The target was a CopC domain-containing protein from Caulobacterales.

Target sequence: MPIKIKTQRTGRAVLMSVGLLCASFAMAQAHTMERAVSIASNAVLQTAPETFTVSYVHPARFGSVQLRTATGETVPIRYQPPANATTTFTIPLPKLAPDSYRLTWRVIAEDGHVMTGNVTFTIARR

Starting nanobody binder, numbered sequentially along its chain: DVQLQASGGGSVQAGGSLRLSCVASQNIVSTSVMGWYRQVPGSQRERVALIYLDIIDYAGSVEGRFTISRDNAKNSIYLQMNNLKPEDSAVYYCRATIGDFYWGQGTQVTVSS

A model of the two together, with the target as the first chain:
């Protein structure tokens, strides 16, 4: 049974790891939610990214994606997802102005459960 | 959890200056993205300035007139607003990004022509 380690942290100032190993296996553990993202949460980018990529260990079907500004305004994303389950989703991003953003997405695992992810990131030019 | 208190708004004639302050309830100013936004009634809030470490970003409409700064010891950020114009009249909000977005209460700035 592999130990689940997230490759992304939501951006509290604390980049913690393993002090909670045994406690984190209490009950309803979320098996194999390992994923890799091309934009880490709390990233501050000086160049607007053209895409967002998320990859999973096991194939999943794409559910949805939504991008919002810091003020809650929805930023349209034009994305045609793969027809079949796949491990990697490369989502095109519109031309983003300097601001903070929240990107939320959902994919559907082989057994039908929904896996949700989100990142917040900031584009600041200097 | 994170609370932000903005202050320093007021009324001023065009060409005047104001200084806004925002105090955070937790020790986050040095480690999070902080910023100022403004809103005119009936419009969306718009970005005015962002600060993170030594990275600073301004909206084009305020660049050269406004200066964002921080004081880590006072857990605060500031917005010095010079050469104010009637178009700068708005409610000004401070914001922090640390995991999620946190907003302060607004402070009104009114610039008379």
């Amino acid at each position: 049974m592999p130990i689940k380690i997230k490759t992304q942290r939501t951006g509290r100032a604390v980049l913690m790891s393993v002090g909670l190993l045994c406690a984190s296996f209490a009950m309803a553990q979320a098996h194999t939610m390992e994923r890799a993202v091309s934009i880490a949460s709390n990233a501050v980018l000086q160049t607007a990214p053209e895409t967002f990529t998320v990859s999973y260990v096991h194939p999943a079907r794409f559910g949805s994606v939504q991008l919002r500004t810091a003020t809650g305004e929805t930023v349209p994303i034009r994305y045609q997802p793969p027809a079949n389950a796949t491990t990697t989703f490369t989502i095109p991003l519109p031309k983003l102005a300097p601001d903070s953003y929240r990107l939320t997405w959902r994919v559907i695992a082989e057994d039908g459960h929904v896996m949700t992810g989100n990142v917040t990131f900031t584009i600041a030019r200097r | 959890d994170v609370q932000l208190q903005a202050s320093g708004g007021g009324s001023v004639q065009a060409g005047g200056s104001l200084r806004l302050s925002c105090v955070a309830s937790q020790n986050i100013v040095s480690t999070s993205v902080m910023g100022w936004y403004r809103q005119v009634p009936g419009s969306q809030r718009e970005r005015v300035a962002l600060i993170y470490l030594d990275i600073i970003d301004y909206a084009g409409s305020v660049e050269g007139r406004f200066t964002i700064s921080r004081d880590n010891a006072k857990n605060s950020i500031y917005l010095q607003m010079n050469n104010l114009k009637p178009e700068d009249s708005a409610v000004y909000y401070c914001r922090a990004t640390i995991g999620d977005f946190y907003w302060g209460q607004g402070t009104q700035v009114t610039v008379s022509s």

All structures and binding outcomes here were estimated by computation, and none was measured.

The first variant was I98Y/G99E, in the binder's CDR3 loop. I98 had grazed target N42, and the G99 backbone had hydrogen-bonded to it. Predicted binding rose, and this became the current lead. Y98 found no lasting partner, while E99 lay lightly against target N42, R102 and T120. An acid near R102 may have helped, though such faint contacts explained little.

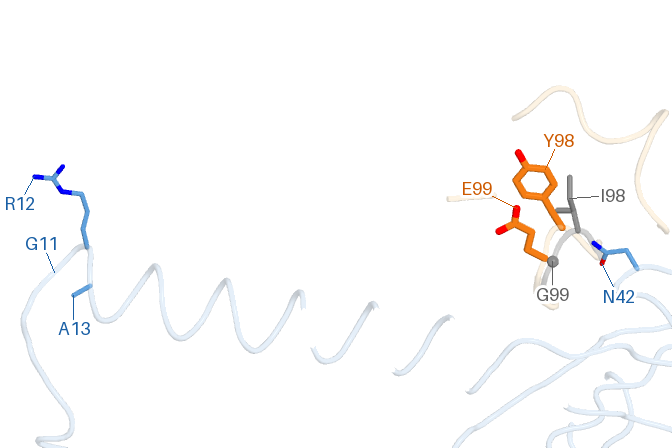
G99E and I98Y near target N42, with old side chains gray, new ones orange and target residues blue. The close-ups each come from a single predicted structure, whose polar contacts are dashed; the text counts only contacts that most of the models share.

Next came D54A/Y98K/E99G. In CDR2, the D54 backbone had hydrogen-bonded to target R126; Y98 and E99 had touched little. Predicted recognition was far poorer, with no reliable binding pose, and the lead was kept. Since the starting design had accommodated G99, that reversion was not an obvious explanation by itself.

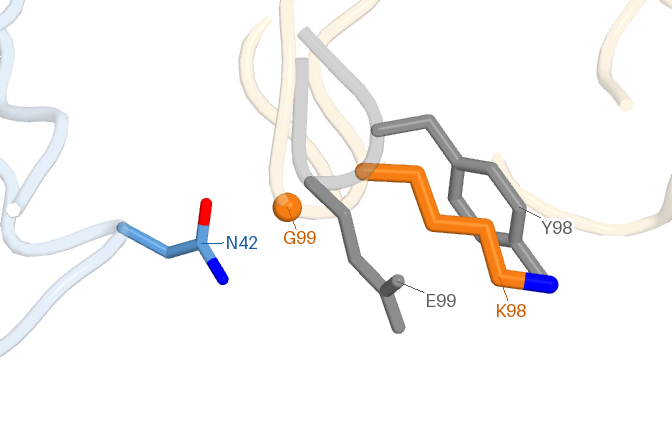
E99G and Y98K beside target N42.

L50N/D54S/F101L changed D54 again, along with L50, which had rested on target D99, and CDR3's F101, which had nestled among target A70, S100, Y101, R102 and T120. The variant was computed to associate far less readily than the current lead and could not be placed with confidence. Leucine may have covered that broad patch less well than a flat ring.

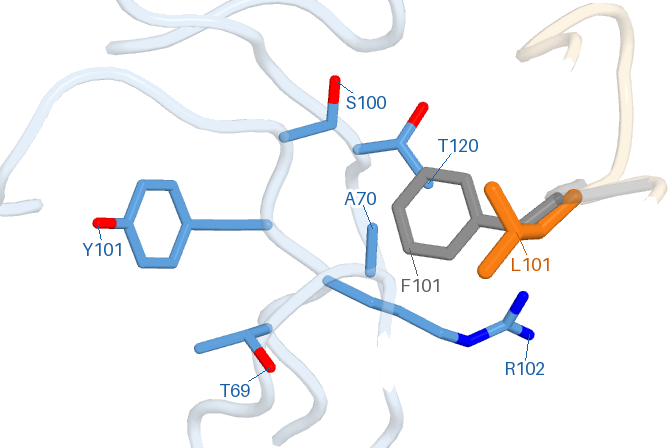
F101L laid onto the earlier pose, among target A70, S100, Y101, R102 and T120.

In I56E/D57W/T97H, the most engaged residue replaced was CDR2's D57, which had met target P98 and A124 and hydrogen-bonded to the R125 backbone. I56 had skimmed target R125 and R126, and T97 target N42, S100 and T120. Modelled binding dropped sharply, leaving no credible pose. Exchanging a small hydrogen-bond acceptor for bulky tryptophan was one plausible cause.

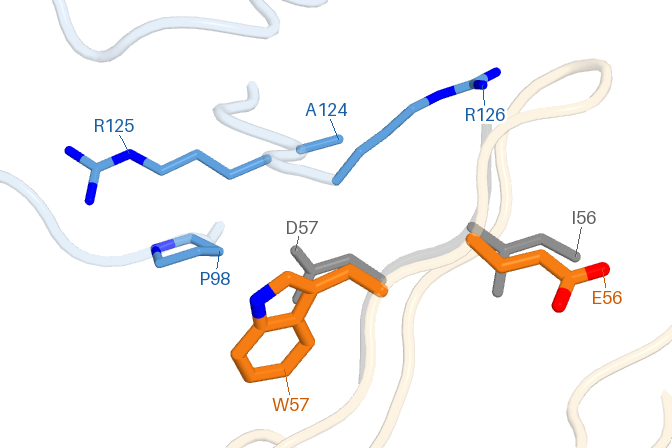
D57W and I56E near target P98, A124, R125 and R126.

D57E/R95W/T97S revisited D57 and T97 and replaced CDR3's R95, which had leaned on target A70 and hydrogen-bonded to S100. Predicted recognition was far better, making this the current lead. In a shifted pose, E57 held the target R125 backbone, W95 lay against target A70 and S100, and S97 hydrogen-bonded to target T120.

Hydrogen bonds also formed from binder R47 to target S100, and from the T31 and Y98 backbones to target N42 and T120, respectively. Binder V33 eased off target T122, and binder Y37 and Q44 lost their bonds to target D99 and E73. The broad indole and small hydroxyl perhaps seated CDR3 better on the target's strands, but no single change could be credited.

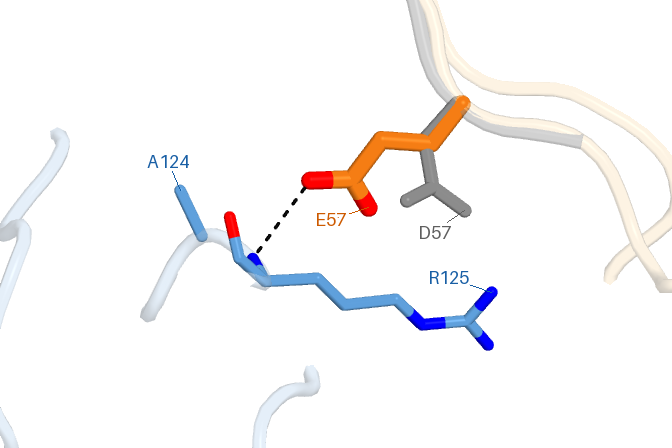
D57E beside target A124 and R125, with the old binder laid onto the new pose.

S30G/W95R/E99G followed. CDR1's S30 had no regular partner, W95 had covered target A70 and S100, and the E99 backbone had by now bonded to target N118. The variant was expected to associate much less readily, and its placement was uncertain. Losing the tryptophan's packing may have mattered, although arginine had supported a pose earlier.

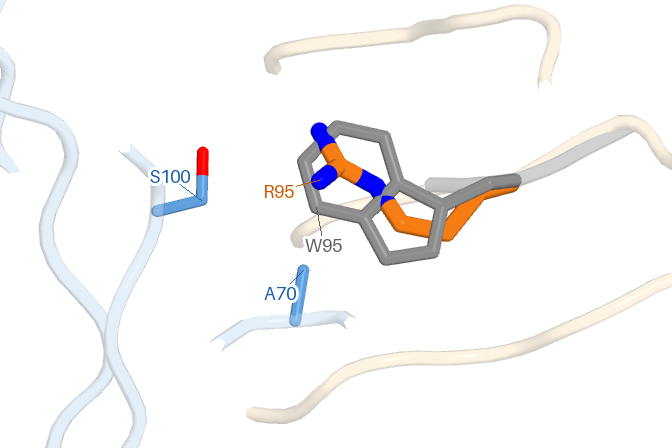
W95R laid onto the earlier pose, by target A70 and S100.

E57P/D100E altered two acids: E57, which had held target R125, and CDR3's D100, which had formed a salt bridge with target R102. Computed binding fell steeply, and no dependable pose emerged. Proline's side chain cannot accept a hydrogen bond, while glutamate's extra carbon could have misplaced the salt bridge. Either might have been responsible.

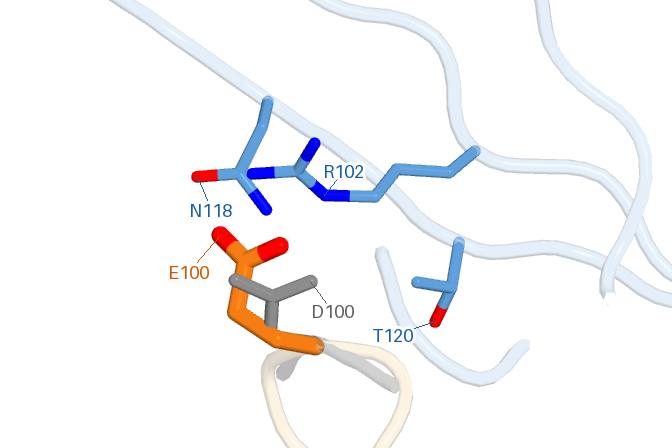
D100E laid onto the earlier pose, near target R102, N118 and T120.

E57Q/F101Y neutralized the acid beside target R125 and added a hydroxyl to the ring lying among target A70, R102 and T120. Modelled recognition was much poorer, without a convincing pose. The charge may have been needed, or the hydroxyl may have lacked room. Similar residues need not be interchangeable at an interface.

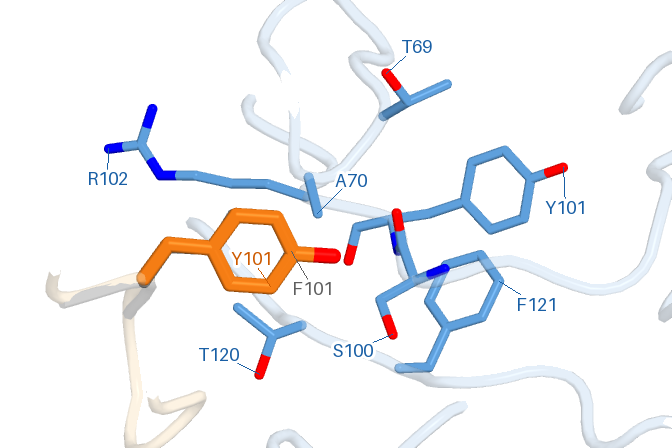
F101Y laid onto the earlier pose, among target A70, S100, Y101, R102 and T120.

In L50V/I55L/F101L, F101 gave up its ring alongside two peripheral CDR2 changes: L50 had brushed target S100 and T122, and I55 target V44 and Q46. This variant was predicted to associate far less readily and had no trustworthy placement. Suspicion again fell on F101L, though it was never tested alone.

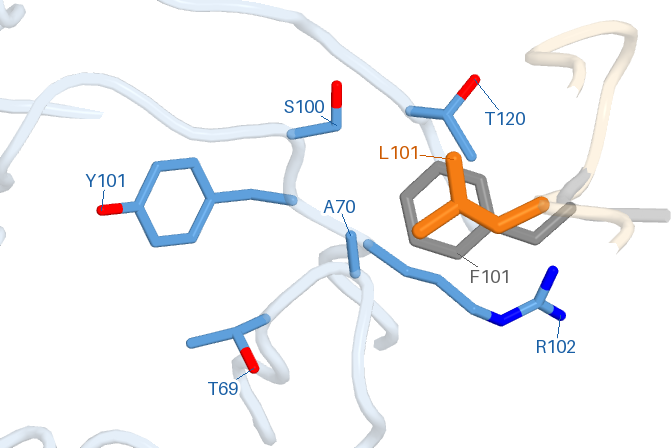
F101L among target T69, A70, S100, Y101, R102 and T120.

I55V/W95L shrank both I55, at the edge of target V44 and Q46, and W95, over target A70 and S100. Binding dropped heavily in the prediction. V55 stayed marginal, and L95 scarcely reached target A70. Some earlier contacts returned, including binder Y37's bond to target D99, but the bonds from T31 to target N42 and R47 to target S100 disappeared. Leucine probably could not replace the indole's wide surface.

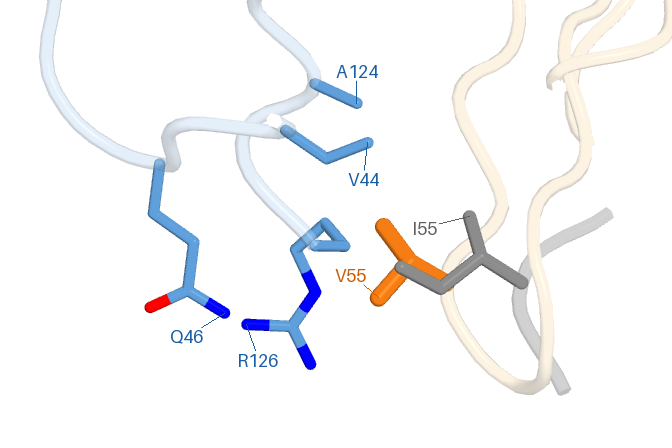
I55V near target V44, Q46, A124 and R126.

V33S/E57D/Y58W shortened the acid holding target R125. Its neighbor Y58 had made slight contact with that arginine, as CDR1's V33 had with target N42, V44 and T122. Recognition was computed to be far poorer. S33 and W58 stayed peripheral, and D57 gained a salt bridge to target R125. However, binder R47 came close to that same positive charge, and CDR3 lost its backbone bonds to target T120 and N118. Those costs may have outweighed the new ion pair.

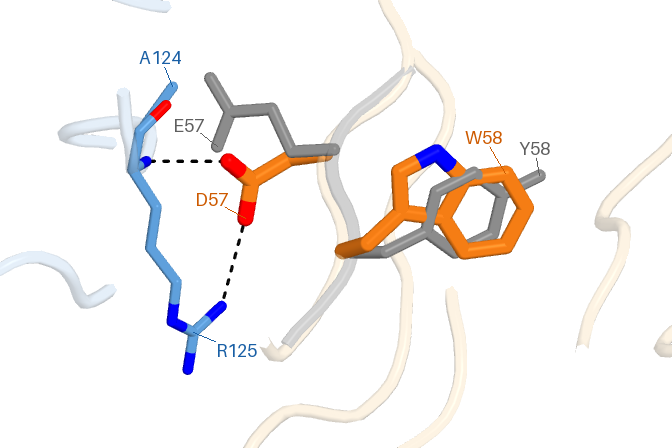
E57D and Y58W by target A124 and R125, with the old binder laid onto the new pose.

T31I/E99G replaced residues whose backbones had hydrogen-bonded to target N42 and N118, respectively. The variant was modelled to associate less readily than the current lead. In CDR1, I31 lost steady contact; G99 bonded to target N42 instead of N118, and Y98 lost its backbone bond to target T120. Flexible glycine may have let CDR3 settle differently, since a side chain can influence contacts that only the backbone makes.

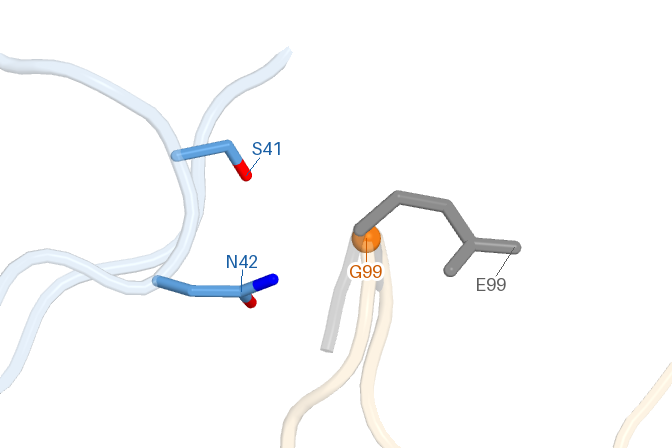
E99G beside target S41 and N42.

E57R/S97L/E99D changed the hydrogen-bond partners of target R125, T120 and N118, in that order. Predicted binding plunged, and the binder could not be reliably positioned. R57 may have been repelled by target R125 and R126, and L97 lacked the hydroxyl that serine had offered.

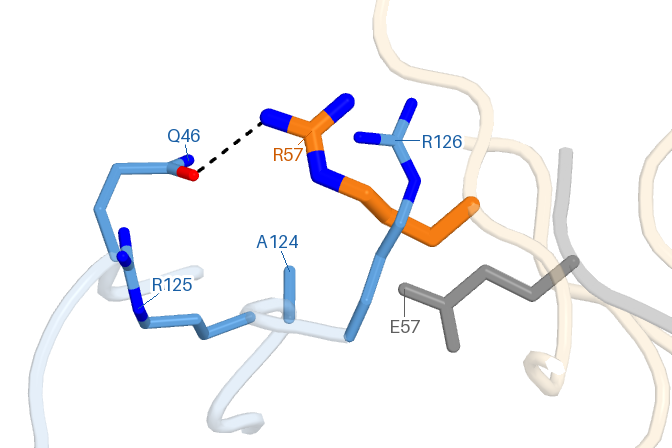
E57R near target Q46, A124, R125 and R126.

L50I/L53D/I55T lay entirely in CDR2. L50 had lightly met target S100 and T122, I55 had grazed target V44 and Q46, and L53 had no consistent partner. Predicted recognition was better, and all three changes entered the current lead. I50 just reached target T122, D53 and T55 made no lasting contact, and framework Q44 regained its hydrogen bond to target E73. Polar residues may have suited the rim, but the direct contacts did not explain the gain.

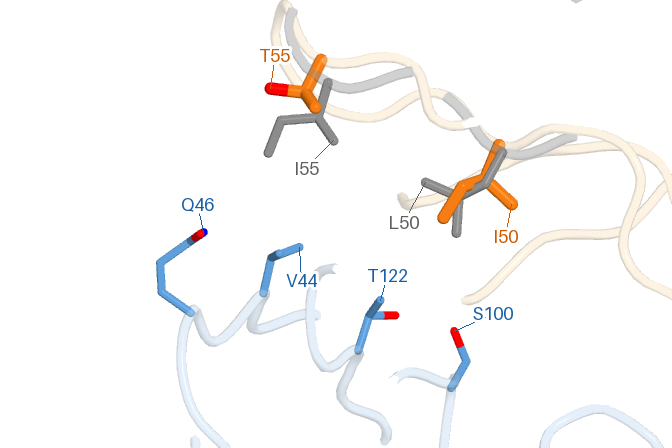
L50I and I55T near target V44, Q46, S100 and T122.

Before the T31L/Y52I/E57W changes, T31 had only brushed target N42, CDR2's Y52 had rested on target V44, and E57 had held target R125. The variant was computed to associate far less readily, with no clear pose. Tryptophan at 57 again removed a hydrogen-bond acceptor, and losing the Y52 ring may have added to the cost.

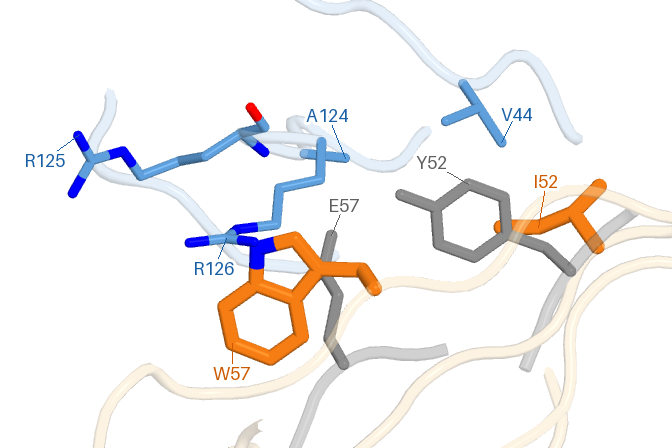
Y52I and E57W near target V44, A124, R125 and R126.

I50Y/W95L/E99N enlarged the residue bordering target T122, trimmed the one covering target A70 and S100, and neutralized the one bonded through its backbone to target N118. Modelled binding fell a long way. Y50 settled against target T122, and framework W103 against target A70, but L95 and N99 made only glancing contacts, and R47 lost its bond to target S100. That bond had vanished in both W95L variants, suggesting that tryptophan helped position neighboring contacts.

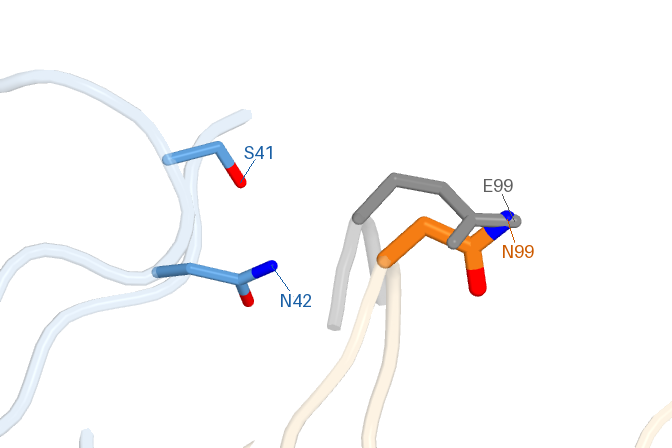
E99N beside target S41 and N42.

S97K/Y98R put positive charges where the S97 side chain and Y98 backbone had hydrogen-bonded to target T120. Expected recognition was much poorer, and no pose was secure. Lysine may have been too long for serine's place, or the added charge unwelcome on a face carrying target R102.

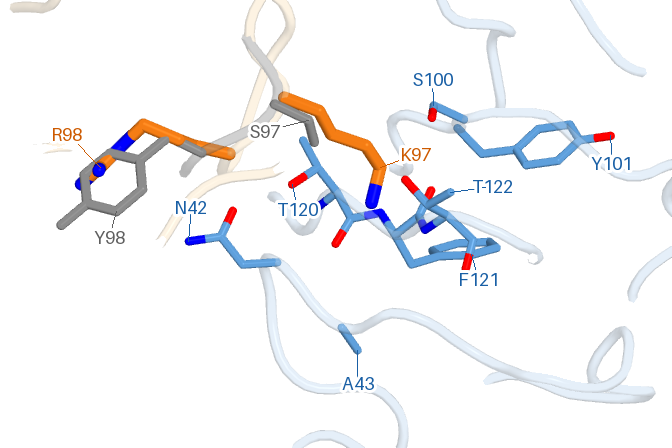
S97K and Y98R laid onto the earlier pose, near target N42, S100, T120 and T122.

S97L/Y98T/E99T rewrote the CDR3 stretch that had bonded to target T120 and N118. It was predicted to associate far less readily than the current lead, with its pose unresolved. Histidine, lysine and leucine at 97 had all accompanied such losses, suggesting limited room there, although other changes always came with them.

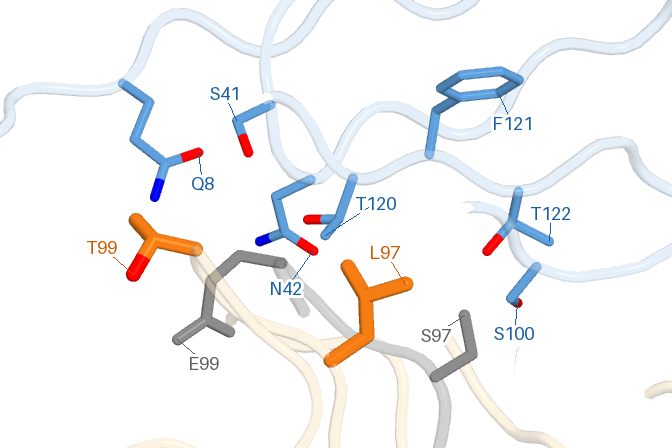
S97L and E99T near target N42, S100, T120 and T122.

The best design overall carried L50I/L53D/I55T/D57E/R95W/T97S/I98Y/G99E. It was predicted to bind far better than the start, through a confidently modelled interface.

Final sequence: DVQLQASGGGSVQAGGSLRLSCVASQNIVSTSVMGWYRQVPGSQRERVAIIYDDTIEYAGSVEGRFTISRDNAKNSIYLQMNNLKPEDSAVYYCWASYEDFYWGQGTQVTVSS

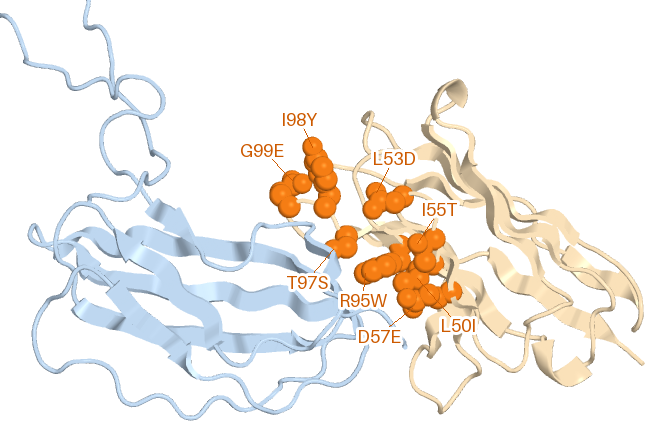
The final complex, with the target pale blue, the binder pale orange and side chains differing from the start as orange spheres.

The predictions favored a binder whose CDR3 fitted closely against the target's strands. That meant tryptophan at 95 over target A70 and S100, phenylalanine at 101 on the patch spanning target A70, S100, Y101, R102 and T120, and aspartate at 100 paired with target R102. They also favored a small hydroxyl-bearing residue at 97 for target T120, with the Y98 and E99 backbones placed to bond to target T120 and N118.

In CDR2, the preferred designs had an acid at 57, glutamate in the best, holding the target R125 backbone, along with Y52 on target V44 and polar residues at 53 and 55. The framework contributed too: Y37 rested on target A70 and T71, Q44 bonded to target E73, and R47 engaged target D99 and S100.

The predictions argued against leucine in place of the rings at 95 or 101, bulky residues at 97, glycine at 99 and non-acidic residues at 57. Even D100E and F101Y appeared only in variants with large predicted losses. Because every variant combined changes, these preferences remained inferences, best supported where the same pattern recurred.